The target is a CopG-family ribbon-helix-helix protein from Gammaproteobacteria, possibly just one domain of it.

Target sequence: MNRMSVSLSPEMEKLIEETSKRDGITKSEVIRKAFALLQISETEKKKGRAIGIIHEDQHNHEMKVVGKIVGL

Starting antibody Fv, with heavy (HC) and light (LC) chains each numbered sequentially: VH: QVQLQQSGPEDVKPGASVKISCKASGYSSTFDFFDFNWVKQSPGKGLEWLAHIWVLGNPTYNPSLKSRATLTVDKSSSTVYLELRSLTSEDSSVYYCAREPTDTDELGMHYWGQGTTVTVSS VL: DIVMTQTPSSLPVSLGDQASISCRSSQSLLNSNGDSLLEWYLQKPGQSPKLLIYKASDRASGVPDRFSGSGSGTDFTLKISRVEAEDLGIYYCFQDYQEPATFGAGTKLELK

Co-folded model of the target and the binder:
Amino acid sequence: MNRMSVSLSPEMEKLIEETSKRDGITKSEVIRKAFALLQISETEKKKGRAIGIIHEDQHNHEMKVVGKIVGL
Amino acid sequence: QVQLQQSGPEDVKPGASVKISCKASGYSSTFDFFDFNWVKQSPGKGLEWLAHIWVLGNPTYNPSLKSRATLTVDKSSSTVYLELRSLTSEDSSVYYCAREPTDTDELGMHYWGQGTTVTVSS
Amino acid sequence: DIVMTQTPSSLPVSLGDQASISCRSSQSLLNSNGDSLLEWYLQKPGQSPKLLIYKASDRASGVPDRFSGSGSGTDFTLKISRVEAEDLGIYYCFQDYQEPATFGAGTKLELK
């Protein structure tokens, strides 16, 4: 287990705090989820893929890509 | 050393359900970073990819499962489950879990469980 | 679905022979990075599959250099320069380019 100090902007602190309260998880768990998303992005980029933004039809669960995240 | 330990053999009747487990251990990276695949091997038919899940994501399934499968994750026990419902004799197979590394630049299913034999018999 | 066609279905060899196994995909596996998302697996009797090659030509860690993969797009080849007894078993190609991911039907490498 390694420790590291980083400077957080007020917006970053608010996002961590609000996500922690909303989801009922620790701030450490919020940070781990953010890095897991980064890990998924890194792995999928090695395969030539990207993270997408989708719209899912709630009735038949059909998914439509409405955006692509670049620069992640 | 990373290991994937699967649950033991299942002998079930047609129409029943089975829930196979795959427990990850011996790893240095965070379980939240993992993905898992399930692969079926029928006698004489080779290998068939069944499903994939990122631990933080929703599963995706081979359409051949016809919505009869559910993947779930229990983070507290580092275990992934495959539930198969409405079993027929065609589901009699060995089922493997597999994952790719997250701590190297390598791709592919580097880590495999030992397999779980499911037998569906009257 | 991407169909993966392997030839031959069975390949009898003597120890020390060179072996060559072909895999053809029904559509290109070439991604935007210029890599072909083609993997080779070996399954020895009574064992789980083992990864040999990823991205068509990159050997997985611990795989001997007598194994080499080549090809791009739709046509791929696995070569074994000198077959050893531990190499016997069934070889599968596999694409992870699009879901559902698919395996070839397998090539059995066996003694004459």

All structures and effects described here come from computer prediction, not from measurement.

The first mutant, HC Phe33Leu/LC Leu37Ile, underperforms the starting design in silico. HC Leu33 still meets target Phe35, Ala36 and Gln39, and LC Ile37 still meets target Lys47. However, LC Asn31, Ser32 and Asn33 lose or shift hydrogen bonds to the target backbone at Lys46 to Gly48. That disturbance may be the cost, though neither mutation is tested alone.

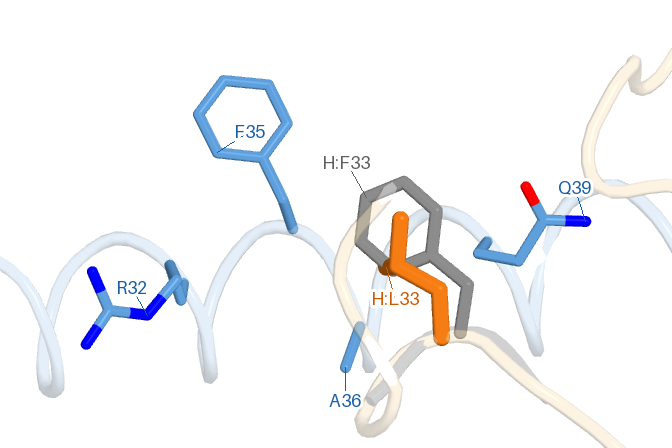
HC Phe33Leu near target Arg32, Phe35, Ala36 and Gln39, with the old side chain gray, the new one orange and target residues blue. Each close-up shows one of several predicted models, with close polar atoms joined by dashes; the text counts only contacts that most of the models share.

HC Thr30Ser/LC Gln98Glu makes no real difference to the calculation. Threonine and serine both only graze target Arg32, and neither residue at LC 98 has a lasting target contact. The starting sequence remains the working design.

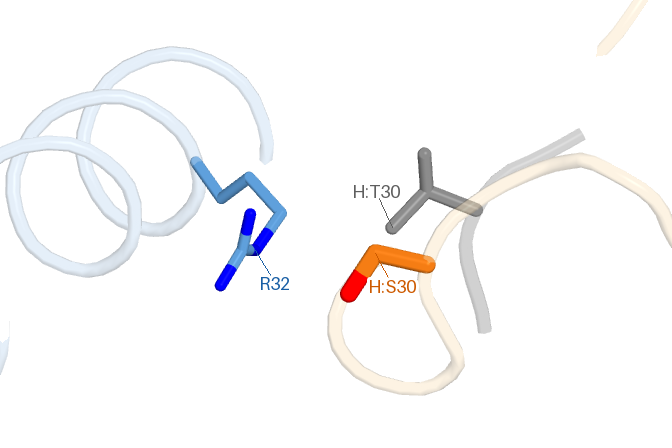
HC Thr30Ser beside target Arg32.

HC Leu107Asp is disfavored by the calculation. This CDR-H3 leucine lies against target Lys46 and Lys47, and with aspartate the complex can no longer be placed reliably. An acid might seem a natural partner, but lysine also has a long hydrocarbon stem, which a nonpolar neighbor probably suits better.

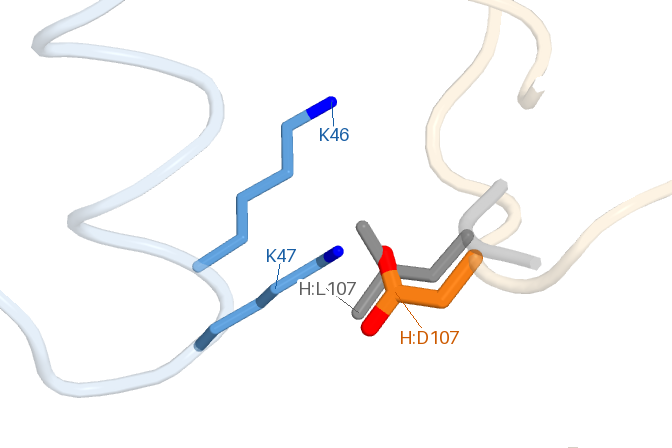
HC Leu107Asp with target Lys46 and Lys47.

The calculation favors HC Phe33Ala, which becomes the working design. The CDR-H1 alanine gives up target Phe35 but keeps Ala36 and Gln39, while HC Leu56 moves from target Lys33 and Ala36 to Ile40. Removing the ring may let the heavy chain settle better on this helix. The gain comes despite a lost hydrogen bond from LC Asn33 to target Lys46, and despite HC Lys75 approaching the like-charged target Lys33.

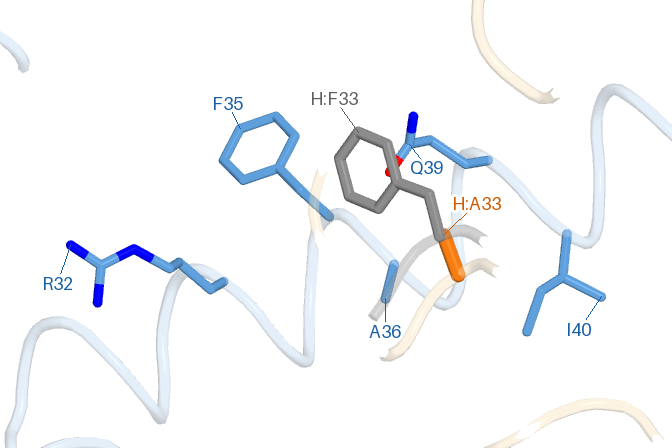
HC Phe33Ala with target Arg32, Phe35, Ala36, Gln39 and Ile40.

HC Trp54Phe/LC Asp96Arg underperforms by a wide margin and yields no trustworthy binding geometry. The tryptophan covers target Ile40, Thr43 and Glu44 and hydrogen-bonds to Glu44, which phenylalanine's side chain cannot do. Arginine replaces the aspartate's salt bridge to target Lys47 with a likely repulsion. Either change could be damaging, and their shares are unknown.

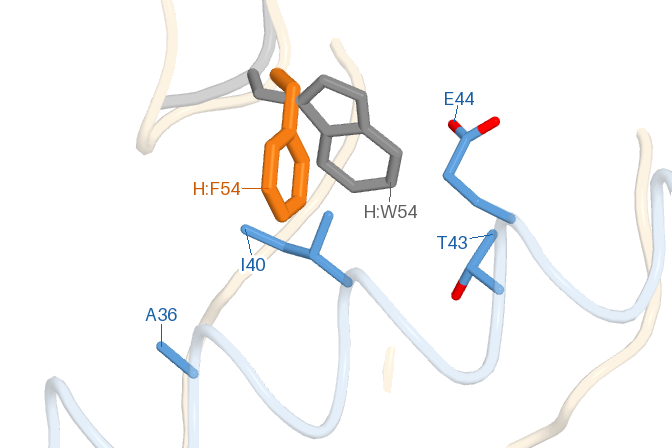
HC Trp54Phe, overlaid on the earlier design's pose, with target Ala36, Ile40, Thr43 and Glu44.

HC Leu56His/HC Glu100Tyr is disfavored. The histidine leaves target Ile40 and only brushes Lys33. The tyrosine touches and hydrogen-bonds to target Lys47, but it cannot supply glutamate's salt bridge, and HC Thr104 loses its backbone hydrogen bond to target Lys46. A neutral hydrogen bond may be a poor trade for a charge pair.

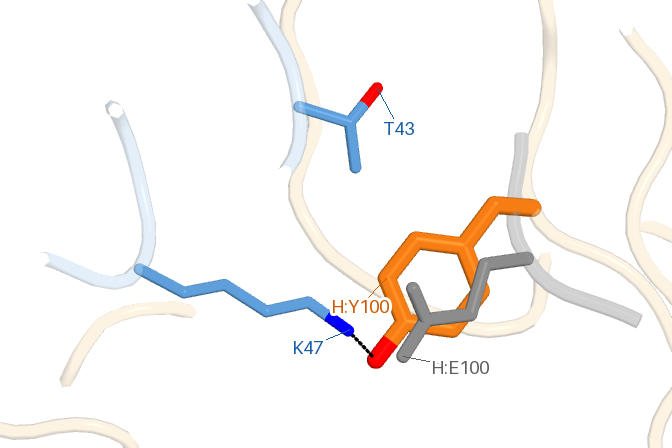
HC Glu100Tyr with target Thr43 and Lys47.

HC Leu56Gly also underperforms in silico. Without a side chain, this CDR-H2 position loses target Ile40, and nearby HC Trp54 loses its hydrogen bond to target Glu44. Leucine plausibly both provides nonpolar contact and helps position the tryptophan.

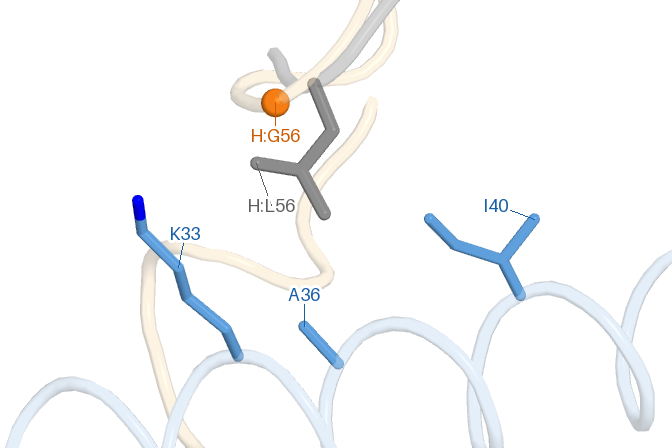
HC Leu56Gly near target Lys33, Ala36 and Ile40.

The calculation disfavors HC Glu100Leu/LC Leu37Tyr. HC Leu100 forfeits the salt bridge to target Lys47 and hardly reaches it or Thr43. LC Tyr37 lies along target Lys46 and Lys47 and hydrogen-bonds to the backbone of Lys46 and Gly48, but LC Asn31, Ser32 and Asn33 each lose a bond to the target backbone. The tyrosine seems to displace an existing network.

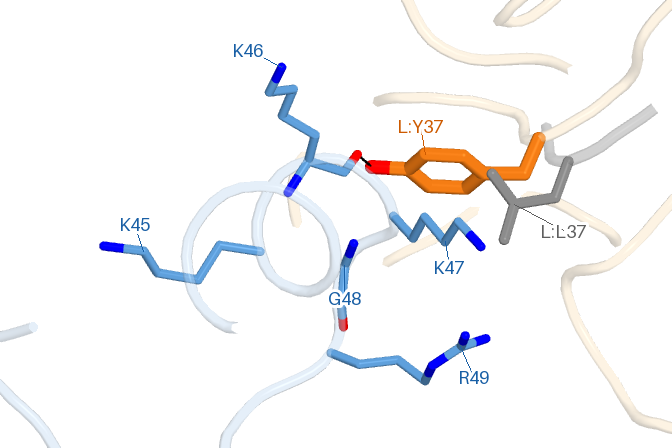
LC Leu37Tyr alongside target Lys45, Lys46, Lys47, Gly48 and Arg49.

HC Thr104Tyr underperforms the working design. It keeps the backbone hydrogen bond to target Lys46 and adds ring contact with target Glu42 and Lys46, while LC Asn33 regains its bond to that lysine. The contacts do not explain the decline.

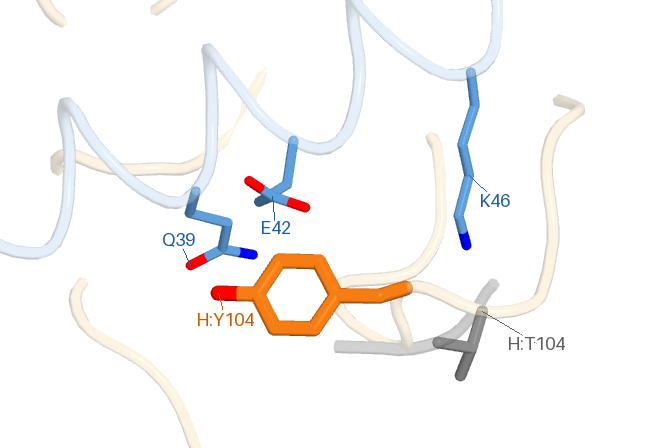
HC Thr104Tyr with target Gln39, Glu42 and Lys46.

HC Leu56Gln/HC Leu107Phe is disfavored in the calculation. The phenylalanine keeps leucine's contacts with target Lys46 and Lys47, whereas the glutamine abandons target Ile40 and just skims Lys33. HC Trp54 again loses its bond to target Glu44. The resemblance to the glycine mutant points toward HC 56, without clearing the phenylalanine.

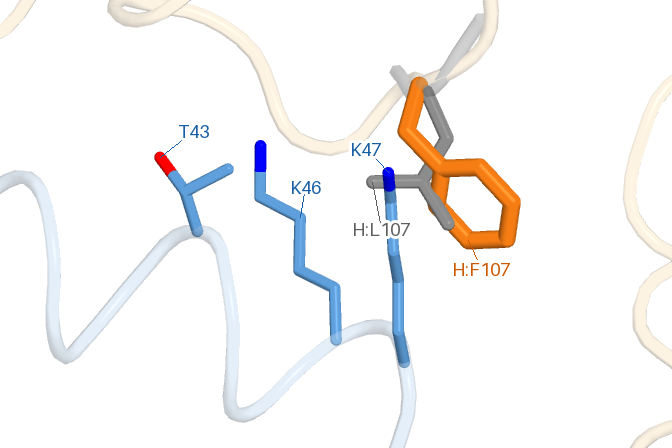
HC Leu107Phe with target Thr43, Lys46 and Lys47.

With LC Asn31Leu, the prediction is essentially unchanged, and the mutation is not kept. Leucine rests against target Lys47 and Gly48 but loses asparagine's hydrogen bond to the Lys47 backbone. LC Ser32 and Asn33 lose their bonds to target Gly48 and Lys45, while HC Asp105 gains a backbone bond to target Lys46. The new contacts may offset the losses, so this CDR-L1 network appears somewhat negotiable.

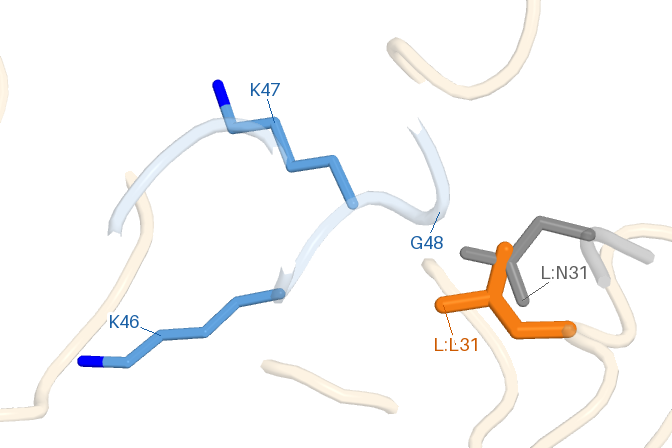
LC Asn31Leu with target Lys46, Lys47 and Gly48.

HC Asp32Pro underperforms. Aspartate only skirts target Lys33, Ala36 and Ile40, whereas proline sits against Arg32, Phe35, Ala36 and Gln39, and its neighbors gain contacts too. Meanwhile, HC Trp54 stops lying against target Glu44. Proline may reshape the loop unhelpfully, or the acid may be missed beside target Lys33.

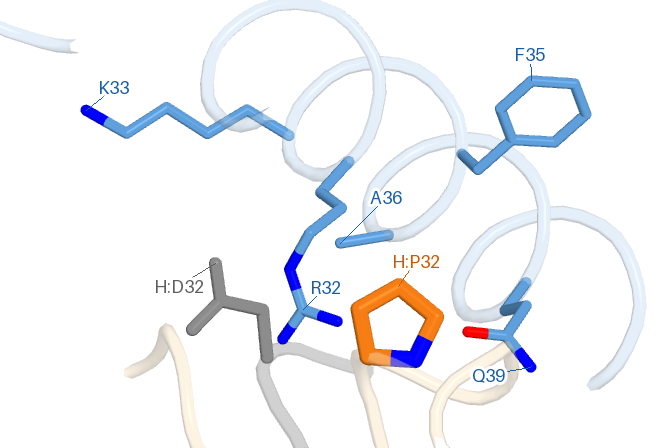
HC Asp32Pro with target Arg32, Lys33, Phe35, Ala36 and Gln39.

The calculation goes against HC Asp105Glu/LC Leu37Asp. Glutamate keeps the charge but loses the salt bridge to target Lys46, suggesting that side-chain length matters. LC Asp37 scarcely contacts target Lys47, where leucine sat snugly. As at HC 107, an acid does not reproduce leucine's contact with lysine.

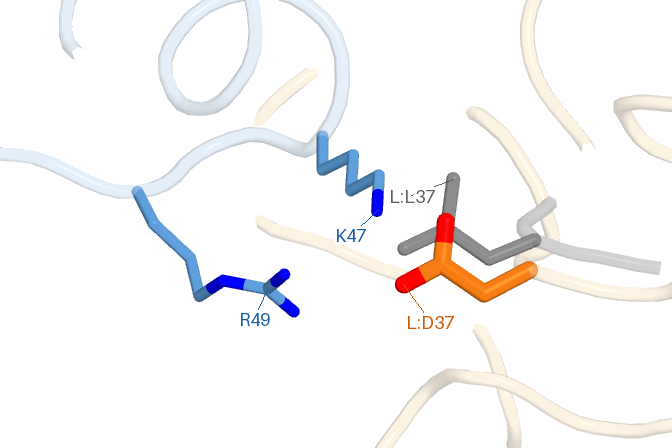
LC Leu37Asp near target Lys47 and Arg49.

HC Ala33Pro/HC Trp54Leu is disfavored. The proline shifts from target Ala36 to Ile40 while keeping Gln39. Leucine at HC 54 retains only target Ile40, losing Thr43 and Glu44 along with the hydrogen bond. The missing indole is a plausible cause, though proline may contribute.

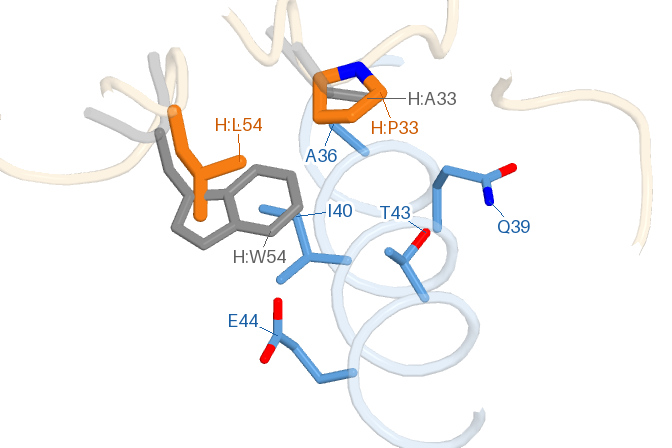
HC Trp54Leu and HC Ala33Pro with target Ala36, Gln39, Ile40, Thr43 and Glu44.

HC Gly57Val/LC Ala101Leu outperforms the working design in silico and replaces it. The valine comes into light contact with target Ile40, while LC 101 stays out of steady contact. Elsewhere, HC Thr30 settles against target Arg32, LC Asn33 regains its bond to target Lys46, and LC Asp96 lies closer along target Lys47. The benefit may be indirect, through loop shape, and cannot be assigned to either mutation.

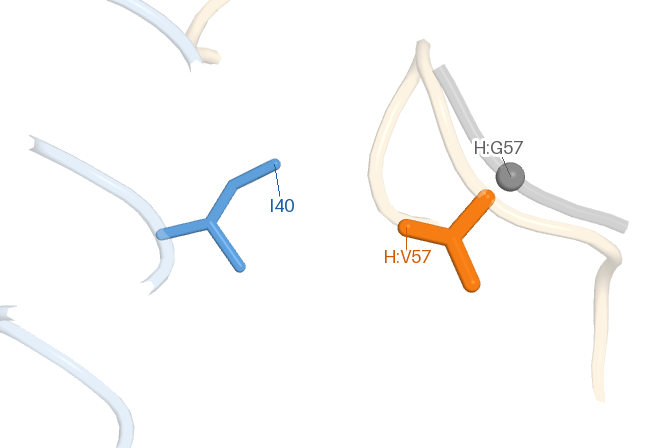
HC Gly57Val near target Ile40.

HC Asp32Ala/LC Asp96Tyr underperforms the new working design. The alanine loses a marginal contact with target Lys33. The tyrosine still touches target Lys47 but cannot form the salt bridge, and LC Asn33 loses its bond to target Lys46. Removing two acids that face lysines probably weakens the charge complementarity.

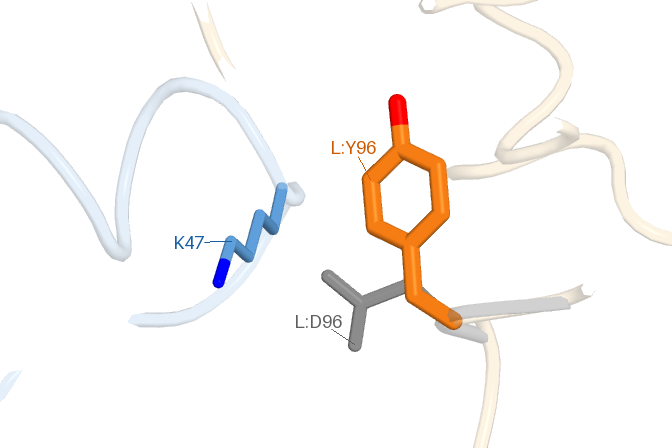
LC Asp96Tyr with target Lys47.

HC Phe34Leu/LC Tyr97Glu is favored by the calculation and is carried forward. HC 34 has no persistent target contact before or after, and LC 97 remains at the fringe of target Arg49. Direct contacts leave the gain unexplained. Longer-range attraction to the basic target or altered packing within the antibody could contribute.

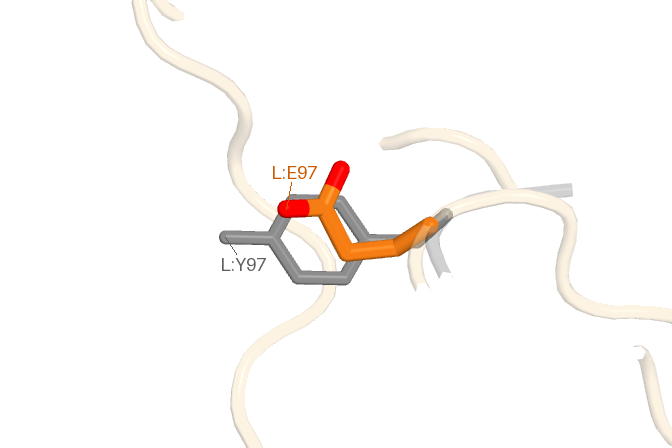
LC Tyr97Glu, with no target residue near enough to be drawn.

HC Ala33Phe/HC Thr104Glu underperforms in silico. The restored ring again reaches target Phe35 as well as Ala36 and Gln39, but HC Asp32 loses the salt bridge it makes with target Lys33 in the working design. The glutamate simply keeps the backbone hydrogen bond to target Lys46. This agrees with the earlier preference for alanine at HC 33, although the glutamate could share the blame.

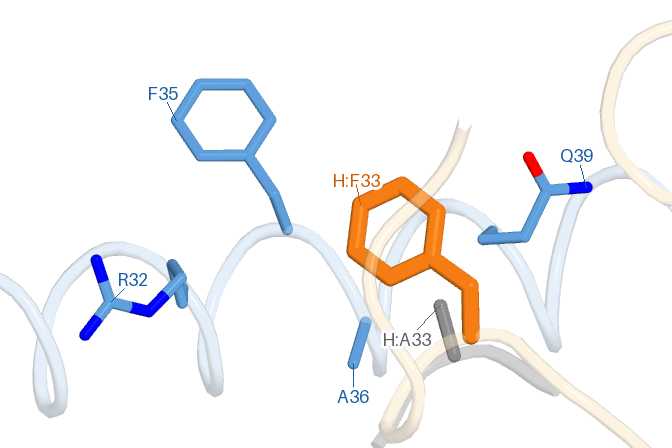
HC Ala33Phe with target Arg32, Phe35, Ala36 and Gln39.

The best design overall carries HC Phe33Ala/HC Phe34Leu/HC Gly57Val/LC Tyr97Glu/LC Ala101Leu. It far outperforms the start in silico, with moderate confidence in its predicted interface.

Final sequence: VH: QVQLQQSGPEDVKPGASVKISCKASGYSSTFDALDFNWVKQSPGKGLEWLAHIWVLVNPTYNPSLKSRATLTVDKSSSTVYLELRSLTSEDSSVYYCAREPTDTDELGMHYWGQGTTVTVSS VL: DIVMTQTPSSLPVSLGDQASISCRSSQSLLNSNGDSLLEWYLQKPGQSPKLLIYKASDRASGVPDRFSGSGSGTDFTLKISRVEAEDLGIYYCFQDEQEPLTFGAGTKLELK

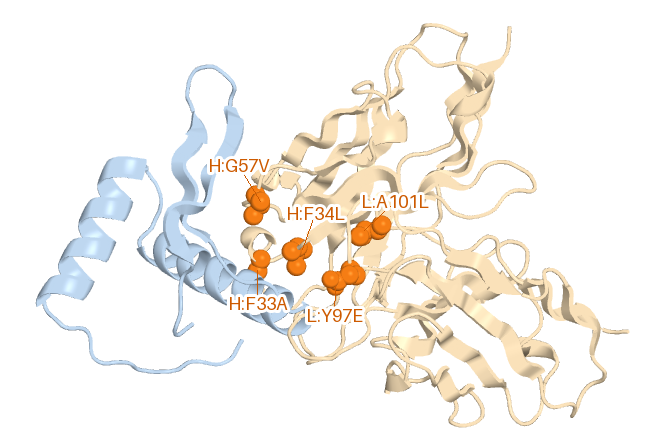
The final complex, with the target pale blue, the antibody pale orange and side chains that differ from the start as orange spheres.

The predictions favor a binder that meets target Lys46 and Lys47 with both acids and nonpolar side chains. HC Glu100 and LC Asp96 pair with Lys47, HC Asp105 pairs with Lys46, and leucines at HC 107 and LC 37 provide the nonpolar contact. LC Asn31, Ser32 and Asn33 hydrogen-bond to the target backbone from Lys45 to Gly48, though leucine is tolerated at LC 31.

Along the target helix, the predictions favor tryptophan at HC 54 over Ile40, Thr43 and Glu44, leucine at HC 56, a small alanine at HC 33 facing Ala36 and Gln39, and aspartate at HC 32 near Lys33. The paired changes HC Val57/LC Leu101 and HC Leu34/LC Glu97 are also favored despite little direct contact.

The calculations argue against replacing the salt-bridging acids, putting acids in place of the leucines beside the lysines, or shrinking HC Trp54, although much of that evidence comes from double mutants. They also disfavor glycine at HC 56, proline at HC 32 and tyrosine at HC 104, the last two despite their added contacts.